Single replacements in a nanobody directed at an OB-fold protein

The surface covered by the binder was formed mainly by β-strands, with some adjoining loops, on an OB-fold domain-containing protein from an Alcaligenaceae bacterium. The binder was a nanobody (VHH) of 120 residues. Every structure and every effect on binding described here was computed, and none was measured.

Target sequence: MPENDLFQSDPYVVAHPRALPFWEASERDCLLLPRCTSCGNAHWYPRSFCPHCHAENIVWRKASGQGHIYASSALRWRGEQYIVAYITLEEGPVMLTNIVECSIEQAAIGEPVAVQFVRIGRGRKVPVFGLNSR

Starting nanobody sequence: QVQLQESGGGSVQAGGSLRLSCVASGSTDSIVAVDWYRQAPGKQRELVAGILDDGGTLYGDFVKGRFTISRDNAKNTVYLQMDSLKPEDTAVYYCAAHSLIGLGQPEEYWGHGTQVTVSS

Residues were numbered sequentially along each chain, without an antibody numbering scheme. Each trial made one replacement in the parent, meaning the best design up to that point, and was judged against it.

Trial 1. Leu58Phe altered a CDR2 leucine that lay against Tyr70, Tyr86 and Val94 of the target. The modelled interaction got weaker, and the starting design remained the parent. The variant could not be placed on the target with confidence, so its contacts were unknown. Phenylalanine is as hydrophobic as leucine but larger and flat, and the ring may have fitted poorly beside the target's tyrosines.

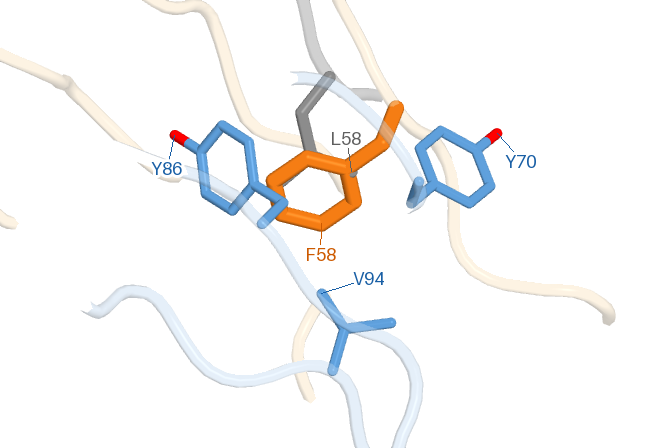
Leu58Phe with target Tyr70, Tyr86 and Val94, showing the old side chain in gray, the new one in orange and the target's residues in blue. Here and below, any dashes link polar atoms that lie close in one sampled model; some don't hold up in repeat predictions, and the text doesn't count them.

Trial 2. Leu52Val shortened another CDR2 leucine, which rested on target Ala71, Ser72, Ser73 and Tyr86. This was predicted to impair binding and was not kept. No reliable binding arrangement emerged. Valine has one carbon fewer and branches at the β-carbon, next to the backbone, so it probably could not reproduce the way leucine lay along this strand.

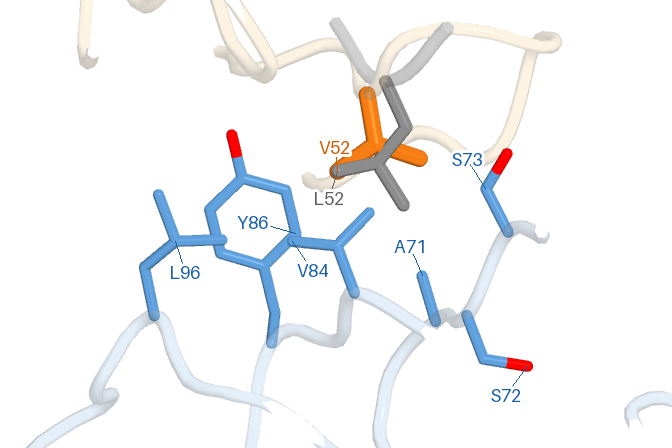
Leu52Val with target Ala71, Ser72, Ser73, Val84, Tyr86 and Leu96.

Trial 3. In CDR1, Asp35Ser replaced a side chain that was hydrogen-bonded to target Tyr86. The result was a weaker modelled interaction, and the aspartate stayed. The position of the variant on the target was uncertain. A carboxylate is a good acceptor for a tyrosine hydroxyl, whereas the shorter, neutral serine may have been unable to reach it.

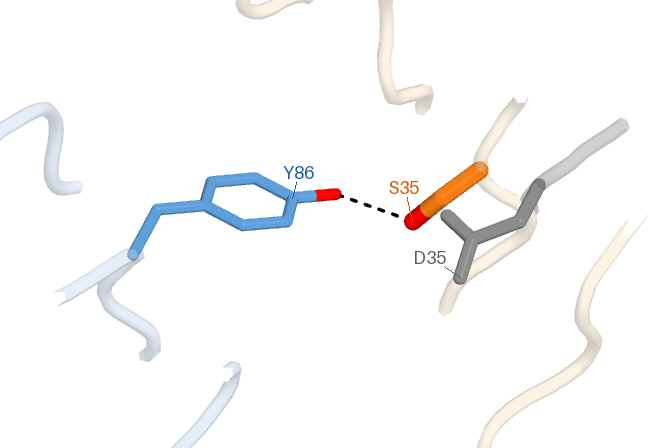
Asp35Ser with target Tyr86.

Trial 4. Asp54Asn exchanged a carboxylate for an amide at a CDR2 position that touched target Ser73 and formed a hydrogen bond with it. The modelled interaction got stronger, and this variant became the parent. Asn54 kept the same contacts with Ser73, so the contacts alone did not explain the gain. A neutral amide may be easier to bury against the strand, and it can donate hydrogen bonds as well as accept them.

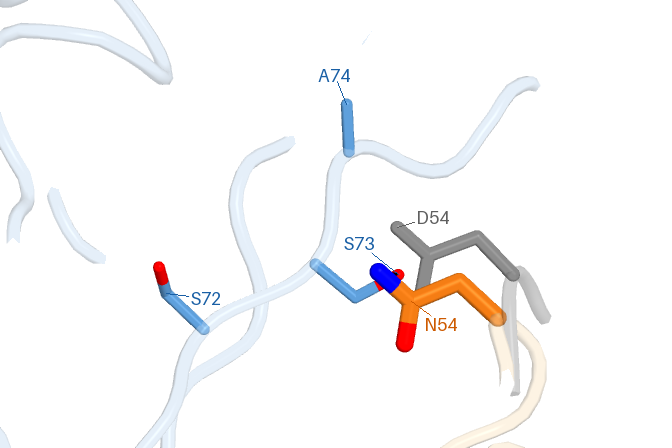
Asp54Asn with target Ser72, Ser73 and Ala74.

Trial 5. Leu52Tyr put an aromatic ring in place of the leucine that contacted Ala71, Ser72, Ser73 and Tyr86 of the target. Predicted binding was greatly impaired, and the parent was unchanged. The complex could not be modelled with any certainty. Tyrosine was probably too bulky for the space; since the smaller valine had also lost ground, the site seemed to call for a particular size and shape.

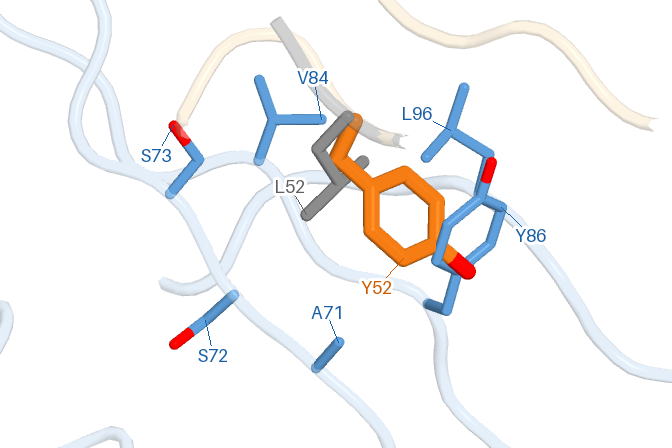
Leu52Tyr laid onto the parent's pose, with target Ala71, Ser72, Ser73, Val84, Tyr86 and Leu96.

Trial 6. Leu52Ile substituted an isomer for the same leucine, next to the target's Ala71 to Ser73 stretch and Tyr86. The modelled interaction became much weaker, and Leu52 was retained. Again the prediction gave no dependable placement. Isoleucine matches leucine in size and closely in hydrophobicity but shares the β-branch of valine, which pointed to side-chain shape as the likely cause.

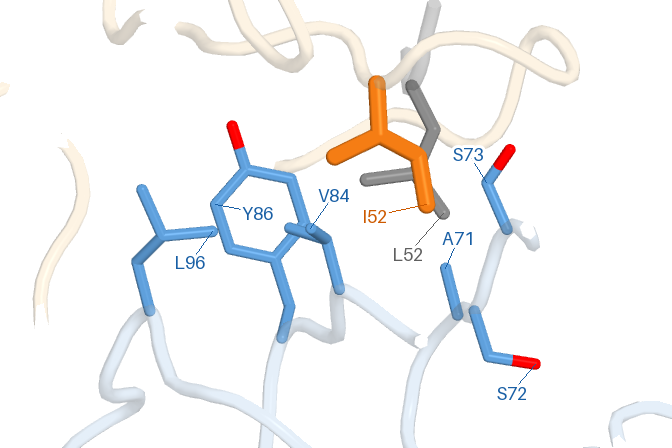
Leu52Ile with target Ala71, Ser72, Ser73, Val84, Tyr86 and Leu96.

Trial 7. Gly50Ala added a methyl group to a CDR2 residue that only grazed target Tyr86. It was predicted to impair binding severely and was discarded. The variant had no well-defined position on the target. The methyl group may have crowded Tyr86, or disturbed the neighbouring binder residue Ile51, whose backbone was hydrogen-bonded to that tyrosine in the starting design.

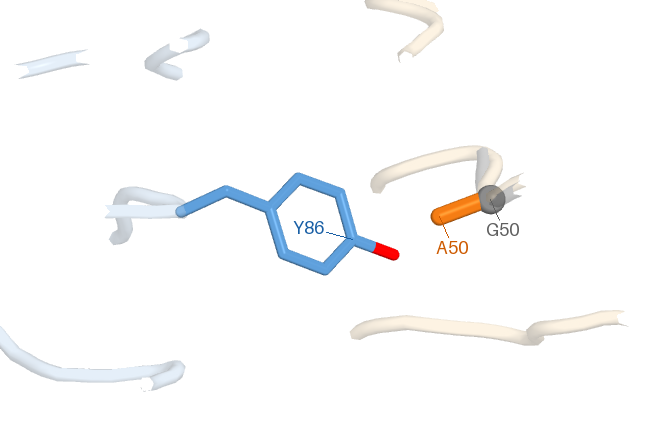
Gly50Ala laid onto the parent's pose, with target Tyr86.

Trial 8. Glu107Lys reversed the charge of a CDR3 residue that had no persistent contact with the target. The modelled interaction weakened, so the glutamate was kept. No trustworthy complex was obtained, and the parent's contacts offered no explanation. An effect on the conformation of CDR3 or on longer-range electrostatics was possible.

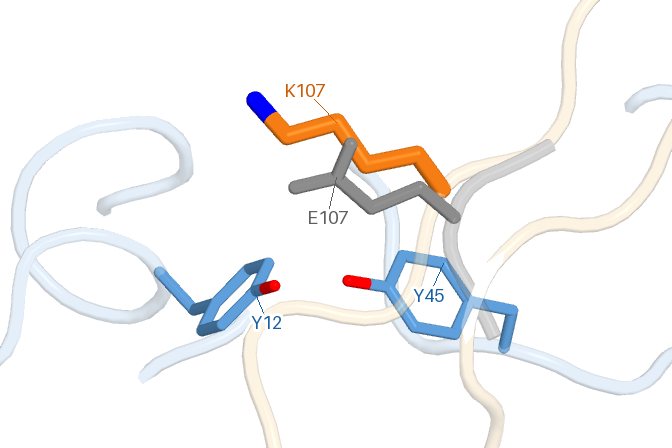
Glu107Lys laid onto the parent's pose, with target Tyr12 and Tyr45.

Trial 9. Ala33Ile enlarged a CDR1 residue whose methyl group sat against target Leu96. A large loss of predicted binding followed, and the replacement was dropped. How the variant would sit on the target was left unresolved. Although isoleucine is chemically suited to a leucine partner, alanine may already have filled the available space, in which case a larger side chain would hold the surfaces apart.

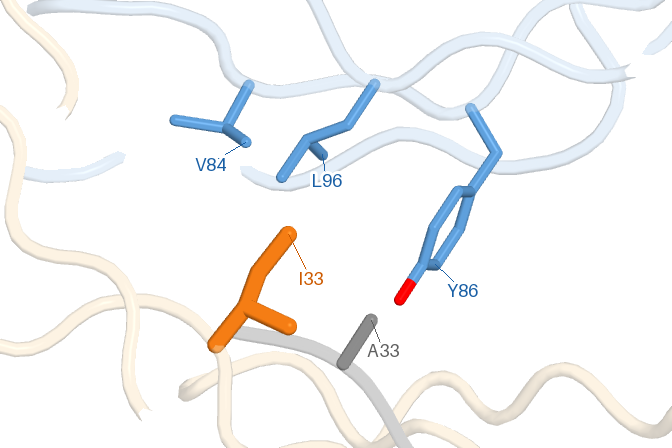
Ala33Ile with target Val84, Tyr86 and Leu96.

Trial 10. Ile101Leu moved the branch point of a CDR3 side chain that leaned on target Trp77. This was predicted to improve binding, and the variant, which also carried Asn54, became the parent. Leu101 still contacted Trp77, and no change of partner accounted for the gain. Leucine may have lain more comfortably on the indole ring or better suited the backbone of the loop.

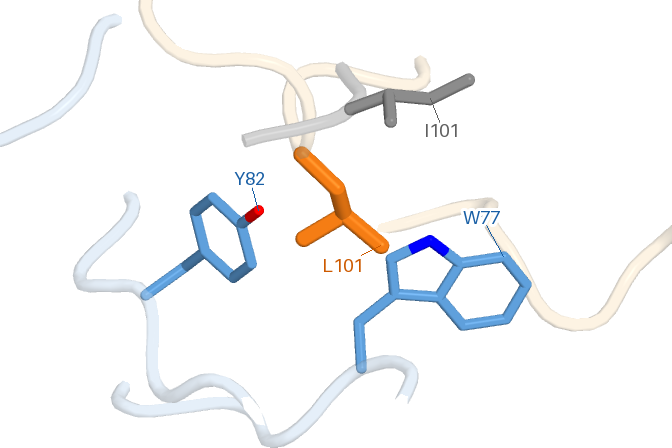
Ile101Leu with target Trp77 and Tyr82.

Trial 11. Gly104Met gave a side chain to a CDR3 glycine whose backbone was hydrogen-bonded to target Asn98. The modelled interaction got far weaker, and the glycine stayed. Met104 preserved the bond to Asn98, added a backbone hydrogen bond to target Arg124 and touched Thr97 and Val126. Elsewhere, binder Gln44 gained a contact with target Phe49, while binder Arg45 lost one with His52. The added contacts did not explain the loss; the loop may have needed the small size or backbone freedom of glycine.

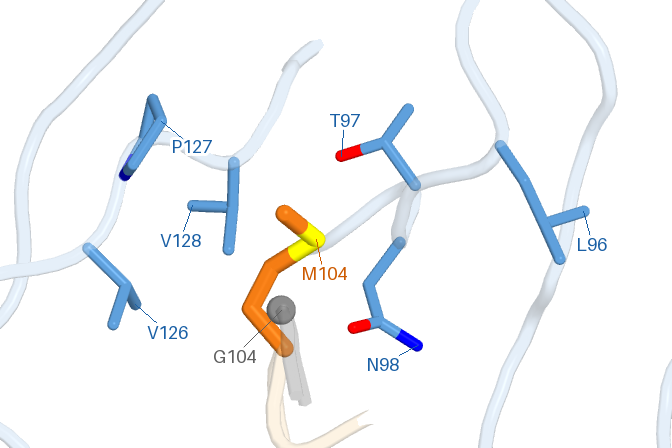
Gly104Met with target Leu96, Thr97, Asn98, Val126, Pro127 and Val128.

Trial 12. Ala33Lys introduced a long, charged side chain at the CDR1 alanine facing target Leu96. Predicted binding fell sharply, and the parent stood. The variant found no convincing position on the target. Burying a charge beside a leucine would be costly, but the uncharged isoleucine had also fared badly, making lack of room the simpler explanation for both.

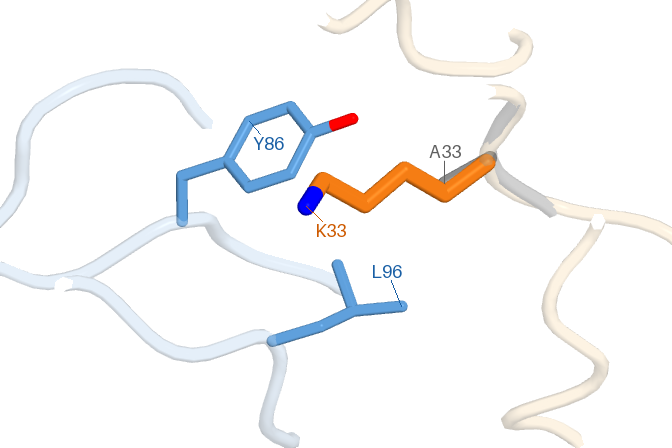
Ala33Lys laid onto the parent's pose, with target Tyr86 and Leu96.

Trial 13. Leu100Phe replaced a CDR3 leucine that, in the current parent, touched target Leu96. The modelled interaction strengthened, and Phe100 joined Asn54 and Leu101 in the new parent. The ring lay against Leu75, Trp77 and Tyr82 of the target. Binder Gln44 also gained a hydrogen bond to the backbone of target Gly40, and binder Leu103 reached Val128, whereas binder Ser30 lost its contact with Trp77. The largely aromatic patch probably offered a broad nonpolar surface that a phenyl ring covered better than leucine did.

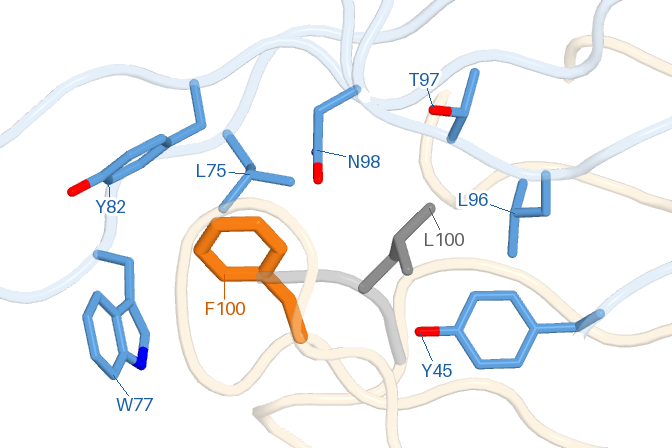
Leu100Phe with target Tyr45, Leu75, Trp77, Tyr82, Leu96, Thr97 and Asn98.

Trial 14. Gly104Pro constrained the CDR3 glycine, which by then formed backbone hydrogen bonds with target Tyr45 and Asn98. The replacement was predicted to impair binding greatly and was not carried forward. Pro104 touched target Ile120 and Val126 but made neither bond, and the nanobody shifted on the target. Binder Gln44 lost its hydrogen bond and contact with Gly40, and binder Leu103 left Val100. Proline lacks a backbone NH, but methionine had kept the Asn98 bond and still caused a large loss, so a need for glycine's compactness or flexibility fitted both results better.

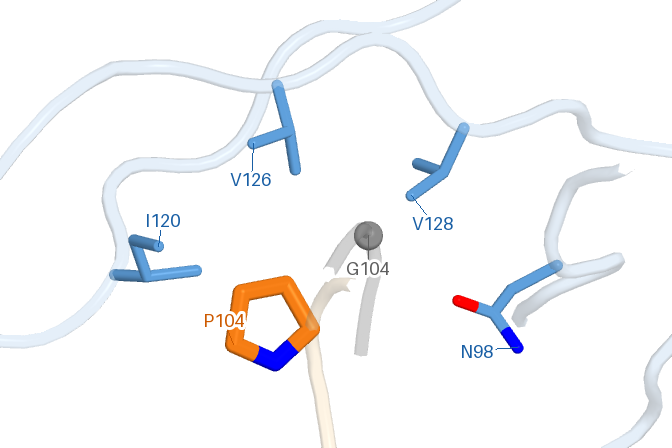
Gly104Pro with target Asn98, Ile120, Val126 and Val128.

Trial 15. Leu52Ile was made again, now in the parent carrying Leu101 and Phe100, where Leu52 still met target Ala71, Ser72, Ser73 and Tyr86. The modelled interaction got weaker, though by less than in trial 6, and leucine was retained. This time the complex could be modelled: Ile52 kept the leucine's partners and added Val84 and Ala85. Binder Asn54 gained a backbone hydrogen bond to Ser73, but binder Gln44 lost its interactions with Gly40. The β-branched side chain may have altered how the whole nanobody was seated, offsetting the extra local contact.

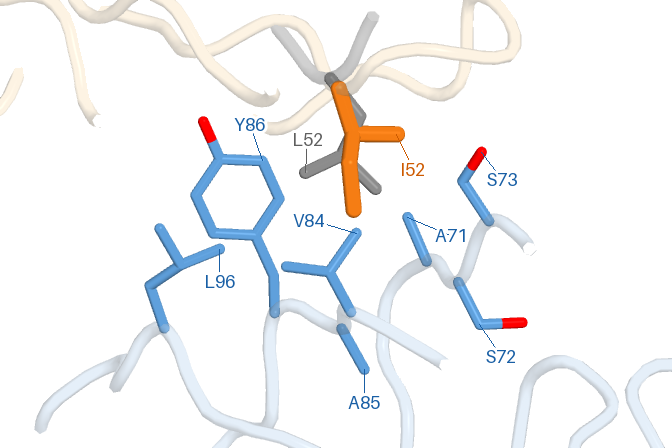
Leu52Ile with target Ala71, Ser72, Ser73, Val84, Ala85, Tyr86 and Leu96.

Trial 16. Pro106Phe replaced a CDR3 proline that rested against target Tyr45. Binding was predicted to improve, and the variant became the parent. Phe106 contacted target Leu96 and Thr97 instead, while binder Leu103 exchanged its contact with Val100 for one with Val118. The ring probably buried more of the nonpolar strand surface around Leu96, and removing the proline may also have let the loop adjust.

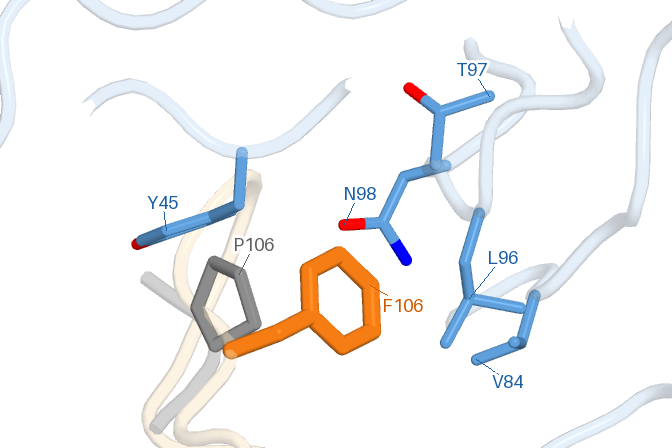
Pro106Phe with target Tyr45, Val84, Leu96, Thr97 and Asn98.

Trial 17. Leu58Ile changed the branching of the CDR2 leucine beside target Tyr70, Tyr86 and Val94. The modelled interaction was essentially unchanged, and the parent was kept. Ile58 had the same partners, although binder Gln44 lost its contact with target Asn41. Taken with the phenylalanine result, this suggested that the site accepted an aliphatic side chain of leucine's size with either branching pattern.

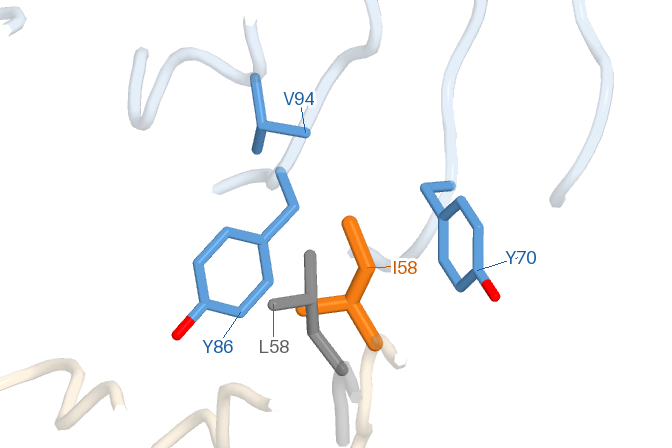
Leu58Ile with target Tyr70, Tyr86 and Val94.

The best design overall was the product of trial 16, combining Asp54Asn, Leu100Phe, Ile101Leu and Pro106Phe. Its interface was modelled with confidence, and its predicted binding was far better than that of the starting design.

Final nanobody sequence: QVQLQESGGGSVQAGGSLRLSCVASGSTDSIVAVDWYRQAPGKQRELVAGILDNGGTLYGDFVKGRFTISRDNAKNTVYLQMDSLKPEDTAVYYCAAHSFLGLGQFEEYWGHGTQVTVSS

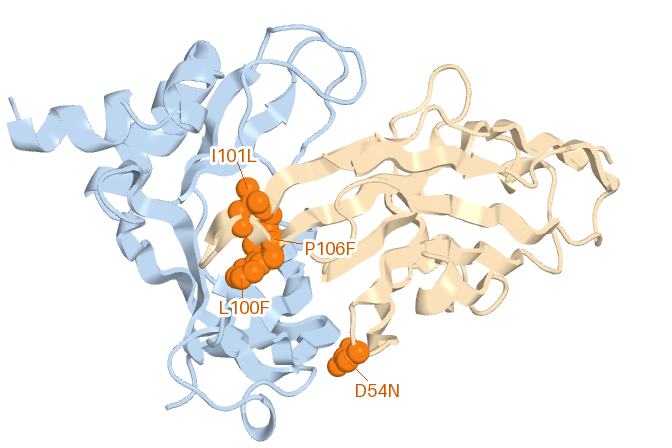
The whole final complex, with the target in pale blue, the binder in pale orange and the side chains that differ from the start as orange spheres.

The predictions favored a close, size-matched fit around target Tyr86 and the Tyr70 to Ser73 strand. On the binder, this meant aspartate at 35 to hydrogen-bond with Tyr86, glycine at 50, leucine specifically at 52, neutral asparagine at 54 beside Ser72 and Ser73, and leucine or isoleucine at 58. Backbone hydrogen bonds from binder Ile51 to Tyr86 and from binder Tyr59 to Tyr70 completed this region.

In CDR3, the predictions favored larger or reshaped hydrophobic side chains: phenylalanine at 100 against target Leu75, Trp77 and Tyr82, leucine at 101, and phenylalanine at 106 against Leu96 and Thr97. Glycine was preferred at 104, with its backbone bonded to target Asn98. The final model also included contacts that no replacement tested directly, among them binder Leu103 with target Tyr82, Asn98, Val118 and Val128, and a salt bridge between binder Glu108 and target Arg47.

The predictions disfavored added bulk at binder Ala33, Gly50 and Gly104, aromatic rings at 52 and 58, β-branching at 52, serine at 35 and lysine at 107. Additional contacts alone were a poor guide to predicted binding, which seemed to benefit only where the new side chain suited the space and the loop that carried it.